# Shikimate kinase minibinder: design notes by round

The site on bacterial shikimate kinase addressed here mixes two demands. Most of it is helix, where oily side chains sit among acidic ones, and beside it runs a small polar loop with a lysine. A binder has to cover the oily patches without stranding the acids, and it must meet the loop with something that fits. The binder in these notes is a 79-residue minibinder that approaches with two helices. All structures here are models and all verdicts on binding come from calculated interface scores, not from laboratory measurements.

Target sequence: MINISFIGMAACGKSTIGKAVANKIGVSFVDTDLLIEQKHEATLEEIKNKYDYKFVRDEEEKVILGLNSSNRIISTGGSAVYSAKSMEHLKKFSKVIYINTPLEIIMERIDIDQKRGLAVPEGMSIPEIYSEREPMYQKYCETILDGSKTIDQLVDETIKQLHE

Starting binder sequence: SEEFREFKRRVRRLREELEAFLERFEEARRERRRRAESGELSEEEARAIEAEIAAEEEAYHERLKERRRRVLREYLASQ

Co-folded model of the target and the binder:
Amino acid sequence: MINISFIGMAACGKSTIGKAVANKIGVSFVDTDLLIEQKHEATLEEIKNKYDYKFVRDEEEKVILGLNSSNRIISTGGSAVYSAKSMEHLKKFSKVIYINTPLEIIMERIDIDQKRGLAVPEGMSIPEIYSEREPMYQKYCETILDGSKTIDQLVDETIKQLHE
Amino acid sequence: SEEFREFKRRVRRLREELEAFLERFEEARRERRRRAESGELSEEEARAIEAEIAAEEEAYHERLKERRRRVLREYLASQ
Repeated sequence: MINISFIGMAACGKSTIGKAVANKIGVSFVDTDLLIEQKHEATLEEIKNKYDYKFVRDEEEKVILGLNSSNRIISTGGSAVYSAKSMEHLKKFSKVIYINTPLEIIMERIDIDQKRGLAVPEGMSIPEIYSEREPMYQKYCETILDGSKTIDQLVDETIKQLHE
Repeated sequence: SEEFREFKRRVRRLREELEAFLERFEEARRERRRRAESGELSEEEARAIEAEIAAEEEAYHERLKERRRRVLREYLASQ
């Protein structure tokens, strides 16, 4: 049974790498942000604007707690680590991998729509978000991958984790 | 802002350099495999060549990391 959960900042590569790994090893791929958006028929930004950032975090927790061992790759939202319940739940059945992508690459990749949809207090900058979340990702992960590497390198490294 | 757009261009250029350079490492690895399959290289020789390729690749990543961090520092100092 293969279960991997990726954690990390928005734009760190979780979904891209997760989809590529899932395709290569023949398992399904789940993106928790998409599950939230599908449930509400709205973007994360629209949901946050209608309610608040804490509501988005609560919805992510509900989605994660509903996941189980199911032979798949899971990409979590960047704020998943704010819920200890979510992280402990993922650790029960999956290998939690942190894609540690340098701040400057996050800042280069992240677009305006992604930034607007982040589950953070109004006005928080990307460097501030990065600084706050980095120690949390390290706290919950089993393995750290260097997100400055290429997609192919990261896919290969992820698959090696399955064979250990 | 124009400063932020220039920052993004500089970081993107460095990532593109990495991708282009990694093609050269992949080519070197393909050549190593060909020589090993043909019997030209022993297992020990093939491992030594792979270690050399990996070391060069890692050194390149470290130099790029320093260059990216400089770009970030310059941008932040301009704010």

On the target, the helical part of the site comprises Leu103, Glu104, Ile105, Met107, Glu108, Arg109 and Gln153; Pro102, Ser148, Lys149 and Thr150 lie in loops. In the starting model, the binder's first helix places Phe7 and Val11 over the oily and acidic helix surface, with Lys8, Arg12 and Arg15 near target Glu108. Its second helix contributes Arg68, paired with target Glu104, along with Leu72 and Tyr75 near target Met107. Binder Glu57 hydrogen-bonds to target Gln153, and His61 rests on target Lys149.

Each round below was compared with the best design so far, the parent.

Round 1. Y60L replaced Tyr60, on the binder's second helix, with leucine. The tyrosine had no lasting contact with the target. Predicted affinity decreased sharply, so the starting design remained the parent. The model found no reliable placement for the variant, and since Tyr60 lay off the interface, the contacts do not explain why.

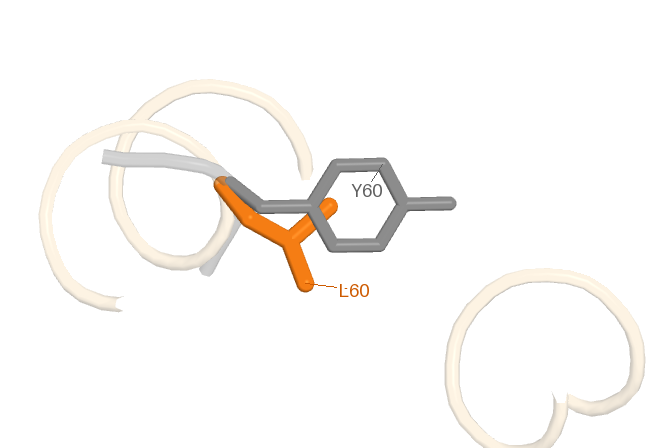
Y60L in close-up, old side chain gray and new one orange, with the variant laid onto the parent's pose; target residues are blue where drawn, but none is close enough here. Only one of the repeated predictions is pictured each time, with dashes for its possible hydrogen bonds; the text follows the consensus of the predictions, so the two can differ.

Round 2. Y75L changed Tyr75, near the end of the second helix, where its ring rested against target Met107. By the score the leucine variant was far inferior, and the parent was kept. No dependable pose emerged. Leucine is oily too, so the likely loss is the larger aromatic surface that tyrosine offered the methionine.

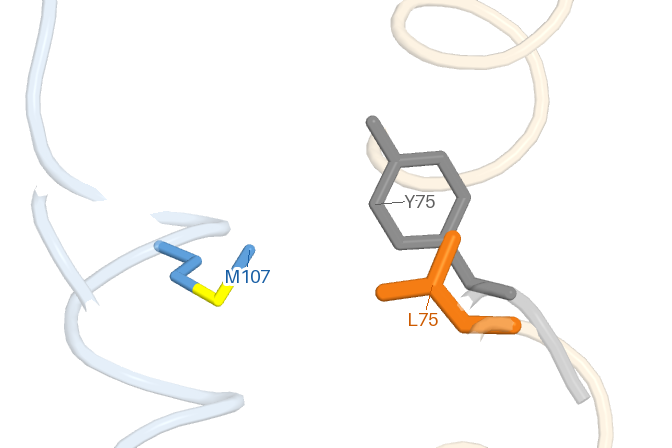
Y75L, laid onto the parent's pose, beside target Met107.

Round 3. V11Y put a tyrosine at Val11, mid-interface on the first helix, where the valine nestled against target Glu104, Ile105 and Glu108. Computed binding went down by a wide margin; the parent did not change. The variant had no trustworthy pose, perhaps because a side chain this much bigger does not fit in a space filled by valine.

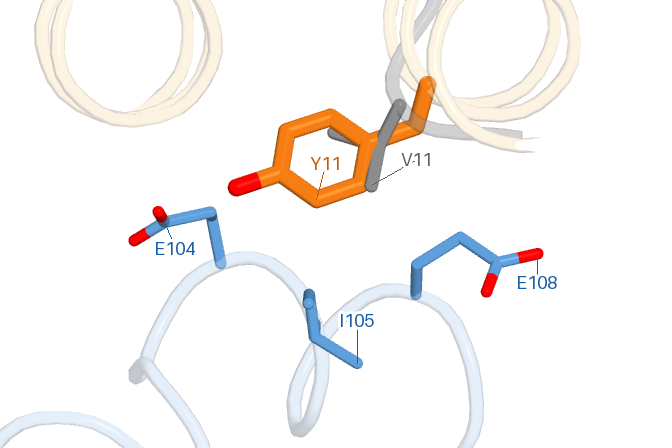
V11Y, laid onto the parent's pose, with target Glu104, Ile105 and Glu108.

Round 4. F7H exchanged Phe7, on the first helix, for histidine. The phenylalanine covered target Glu104 and Met107. The mutation was computed to be strongly unfavorable and was not carried forward. Its placement was too uncertain to read contacts from. Histidine is smaller and more polar than phenylalanine, which probably makes it a poorer cover for Met107.

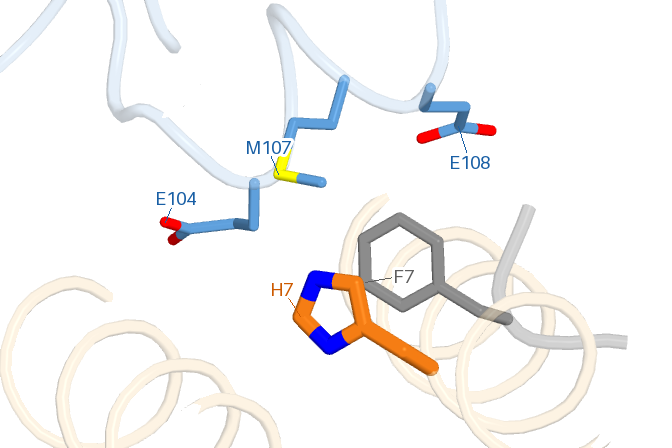
F7H with target Glu104, Met107 and Glu108.

Round 5. V11H returned to Val11 and its contacts with target Glu104, Ile105 and Glu108, this time with histidine. The variant was predicted to bind much more weakly, leaving the parent in place. Again the model gave no firm pose. Like tyrosine, histidine is both larger and more polar than valine, and either property could be at fault.

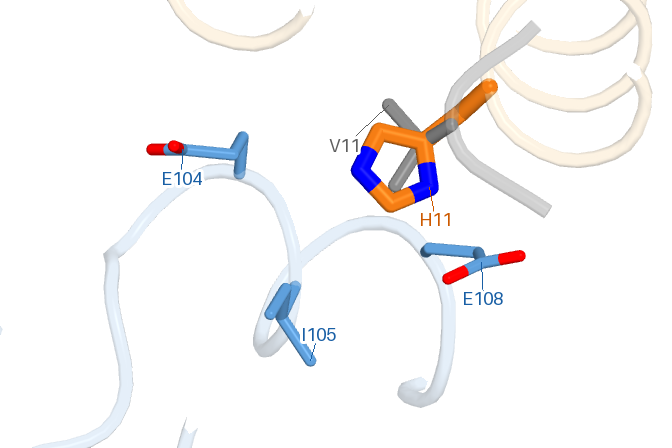
V11H with target Glu104, Ile105 and Glu108.

Round 6. R15Q took the charge off Arg15, which leaned on target Ile105 and formed a salt bridge with target Glu108, although target Arg109, of like charge, was close by. Predicted affinity fell steeply, and the parent stood. The variant's pose could not be trusted. Glutamine is neutral and cannot form that salt bridge, so the lost charge pairing is the likeliest reason.

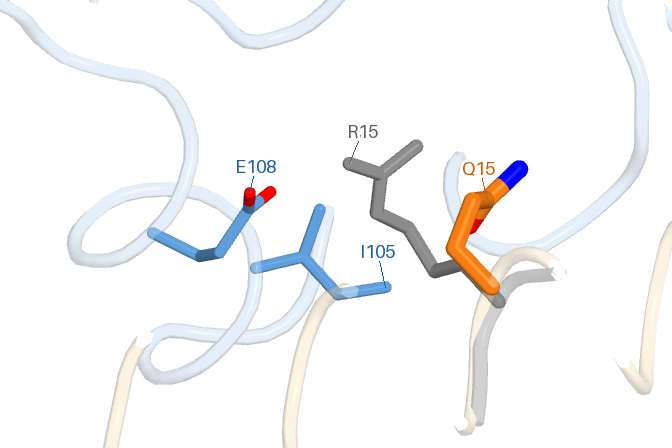
R15Q, laid onto the parent's pose, with target Ile105 and Glu108.

Round 7. L22V trimmed Leu22, further along the first helix, which made only slight contact with target Thr150 and Gln153. The valine variant was superior by the score and became the new parent. Val22 sat more fully against both residues, and the binder's Leu18 gained contact with Thr150. The smaller side chain may simply suit this polar edge better.

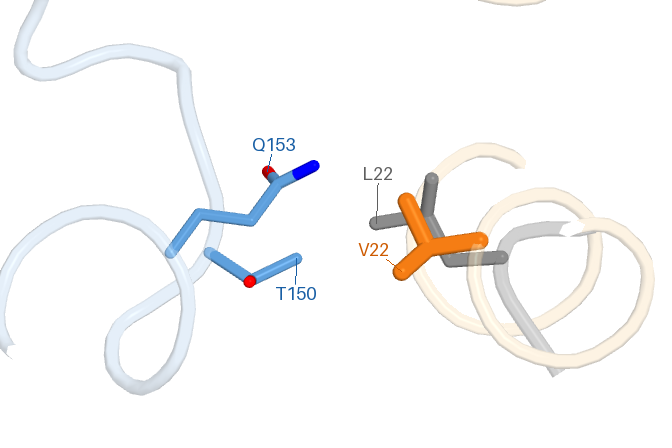
L22V with target Thr150 and Gln153.

Round 8. E19Y replaced Glu19, a first-helix residue lying against target Thr150, with tyrosine. This was computed to be highly unfavorable, and the L22V design stayed the parent. The model offered no settled pose. A bulky ring in place of a flexible acid may crowd the small threonine, though the contacts cannot confirm it.

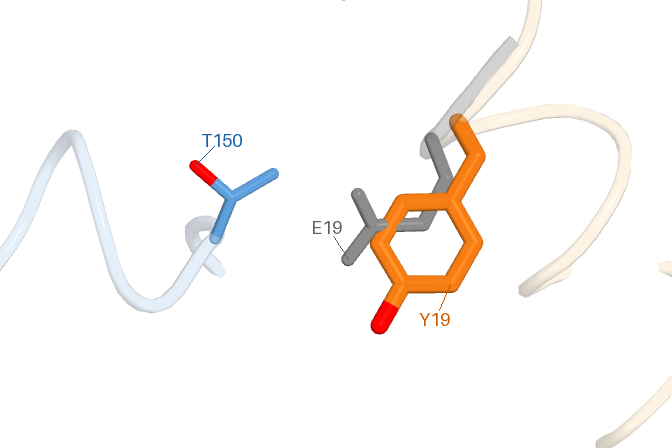
E19Y, laid onto the parent's pose, with target Thr150.

Round 9. Three mutations came together: K8S, R15E and R69W. In the parent, Lys8 lay along target Glu108, Arg15 touched the same glutamate lightly, and Arg69, on the second helix, grazed target Glu104. The triple variant was far inferior by the score and was dropped. The binder had shifted to a different pose, with Ser8 against target Glu128, Glu15 in a salt bridge with target Lys115 and also reaching Ser125 and the backbone of Ile126, and Trp69 without steady contact. Removing two positive charges from beside an acidic surface, and reversing one of them, plausibly favored the move, but the three effects cannot be separated.

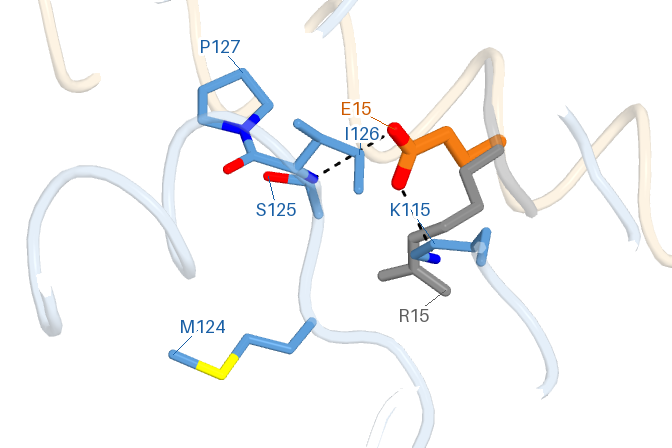
R15E, with the parent binder laid onto the new pose, near target Lys115, Met124, Ser125, Ile126 and Pro127.

Round 10. R69K swapped one positive side chain for another at Arg69, which only skimmed target Glu104. Predicted affinity increased, and the design with Val22 and Lys69 became the parent. Lys69 touched Glu104 just as lightly as before, while the binder's Arg12 now lay against target Glu108. The charge was unchanged, so the gain may owe more to that neighboring contact than to residue 69 itself.

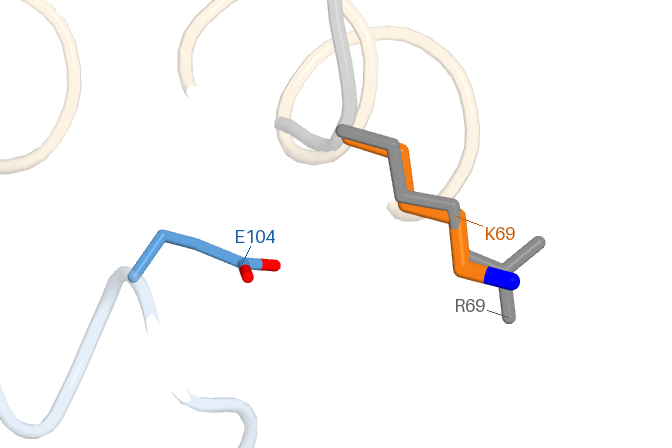
R69K with target Glu104.

Round 11. F7H was tried again, now in the newer parent, where Phe7 still covered target Glu104 and Met107. Computed binding dropped heavily once more, and the parent was retained. There was no reliable pose here either. The same reading holds as in the starting background: an oily aromatic ring appears to suit this spot better than a smaller polar one.

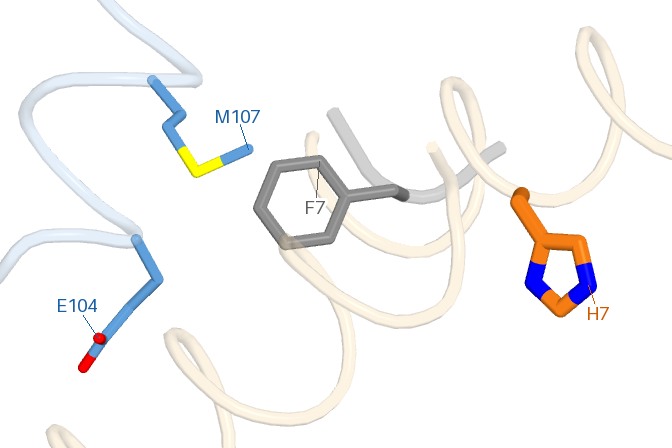
F7H in the newer parent, laid onto the parent's pose, with target Glu104 and Met107.

Round 12. R73E reversed the charge at Arg73, a second-helix residue with no lasting target contact. The score was essentially unchanged, and the parent was kept. Glu73 made no steady contact either, though Arg12 lost its packing against target Glu108. With residue 73 away from the interface, a near-neutral result is unsurprising.

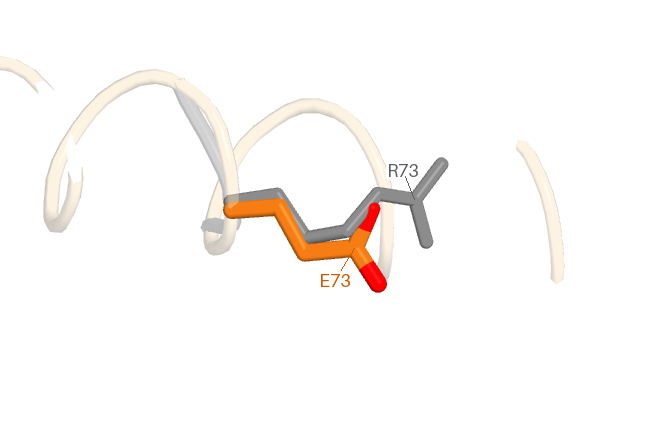
R73E, with no target residue close enough to be drawn.

Round 13. L72I altered Leu72, on the second helix, which sat against target Leu103 and Glu104. The variant was predicted to bind far more weakly, so the parent held. No confident placement came out of the model. Isoleucine matches leucine in size and oiliness, which leaves only the different branching of the side chain as a tentative explanation.

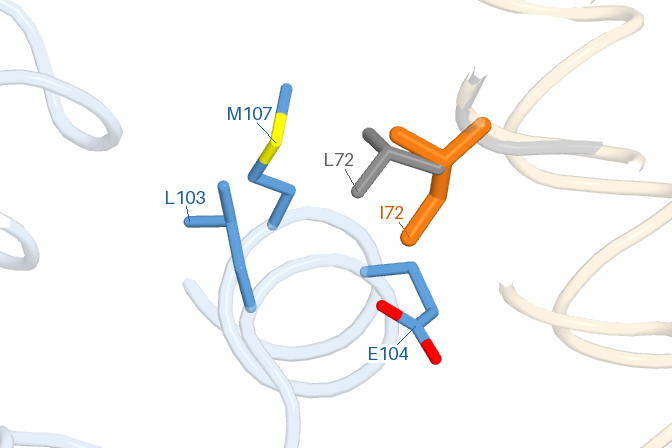
L72I, laid onto the parent's pose, with target Leu103, Glu104 and Met107.

Round 14. F4L changed Phe4, near the start of the first helix, where it lightly touched target Met107. Computed binding was about level with the parent, which was not replaced. Leu4 had no steady contact with the target. So little contact was at stake that its loss probably cost little.

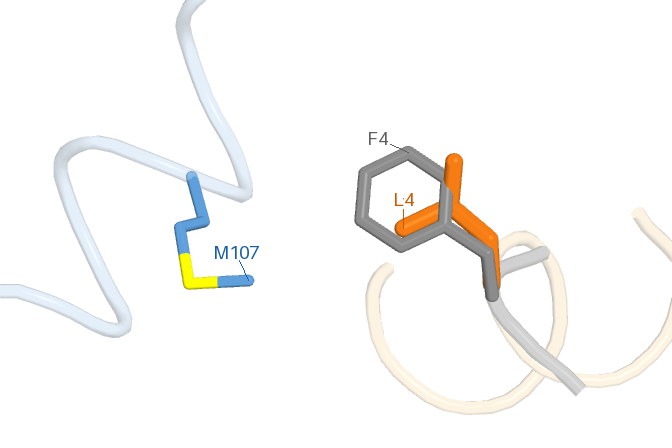
F4L with target Met107.

Round 15. R12H, V22A and K69R were combined. Arg12 lay against target Glu108 and formed a salt bridge with it, Val22 sat on target Thr150 and Gln153, and Lys69 grazed target Glu104; K69R restored the starting residue. The trio was inferior by the score, and the parent remained. His12 and Ala22 kept only faint contact with Glu108 and Thr150, Arg69 still grazed Glu104, and Arg15 moved more closely onto Glu108. Weaker charge at 12 and smaller size at 22 are both plausible causes, but the blame cannot be divided.

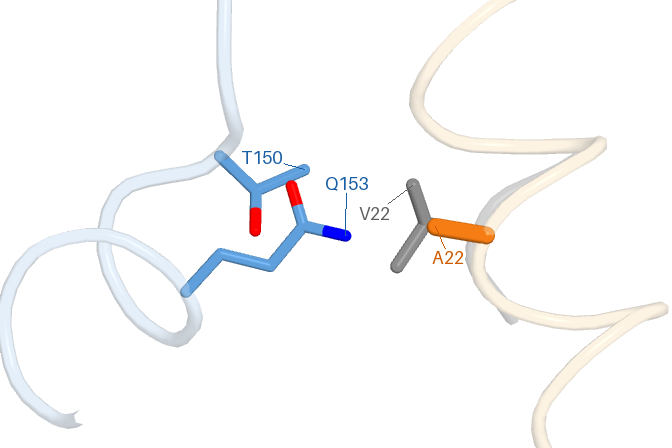
V22A with target Thr150 and Gln153.

Round 16. L14A, Y60L and R73E were made together, at three positions without steady target contact. The combination was computed to be favorable and replaced the parent. None of the new residues touched the target steadily, and Arg12 again lost its packing against target Glu108, so the contacts do not explain the gain. R73E had been neutral alone in this same parent, and Y60L had been strongly unfavorable alone in the starting design. L14A was never tested alone, so the credit stays shared.

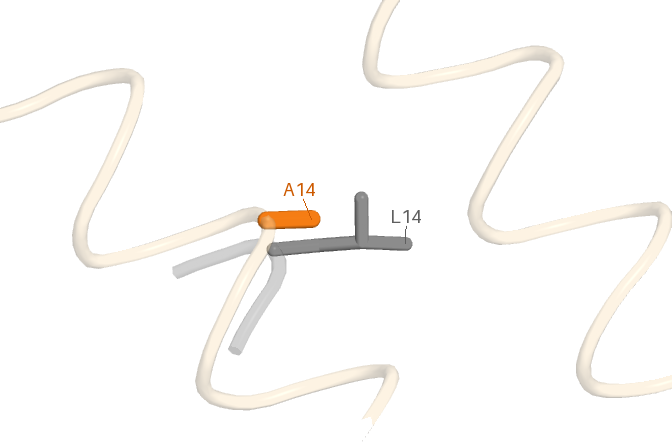
L14A, with no target residue close enough to be drawn.

The best design overall is therefore the one from round 16, carrying L14A, L22V, Y60L, R69K and R73E. It is predicted to bind far more tightly than the starting design, with a confidently modelled interface.

Final binder sequence: SEEFREFKRRVRRAREELEAFVERFEEARRERRRRAESGELSEEEARAIEAEIAAEEEALHERLKERRKRVLEEYLASQ

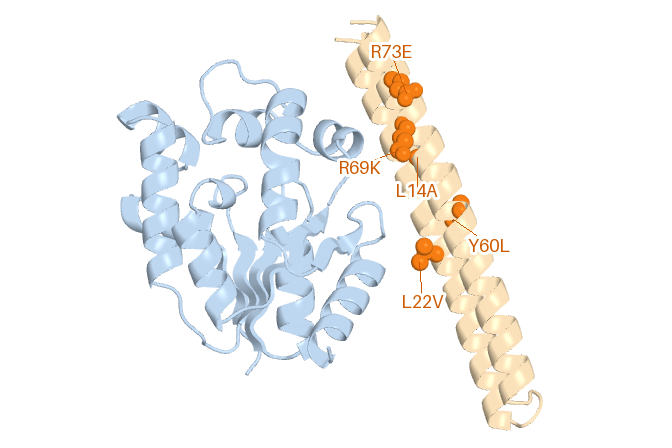
The whole final complex, target pale blue and binder pale orange, with side chains changed from the start as orange spheres.

What this target wants from a binder, as far as the predictions go, is an oily core framed by positive charge. At position 7 they favor phenylalanine over histidine, in two backgrounds, to cover target Met107 and Glu104. Position 11 favors a compact, oily valine; tyrosine and histidine both did badly. On the second helix, leucine is favored over isoleucine at 72, and tyrosine over leucine at 75.

Around target Glu108, a positive side chain at position 15 looks important, since neutral glutamine alone was costly. Arginine at 12 and lysine at 8 fit the same logic, but they were changed only in combinations. Arg68, paired with target Glu104, and Glu57, bonded to Gln153, were never varied, so their value is inferred from contacts alone.

Near the Thr150 loop, valine at 22 is favored over leucine; alanine looks too small, though it was tested only alongside other changes. Tyrosine at 19 is best avoided. Positions 4 and 73 tolerated the single changes tried. Position 60 warns that a residue away from the target can still matter, and that its effect may depend on what else has changed.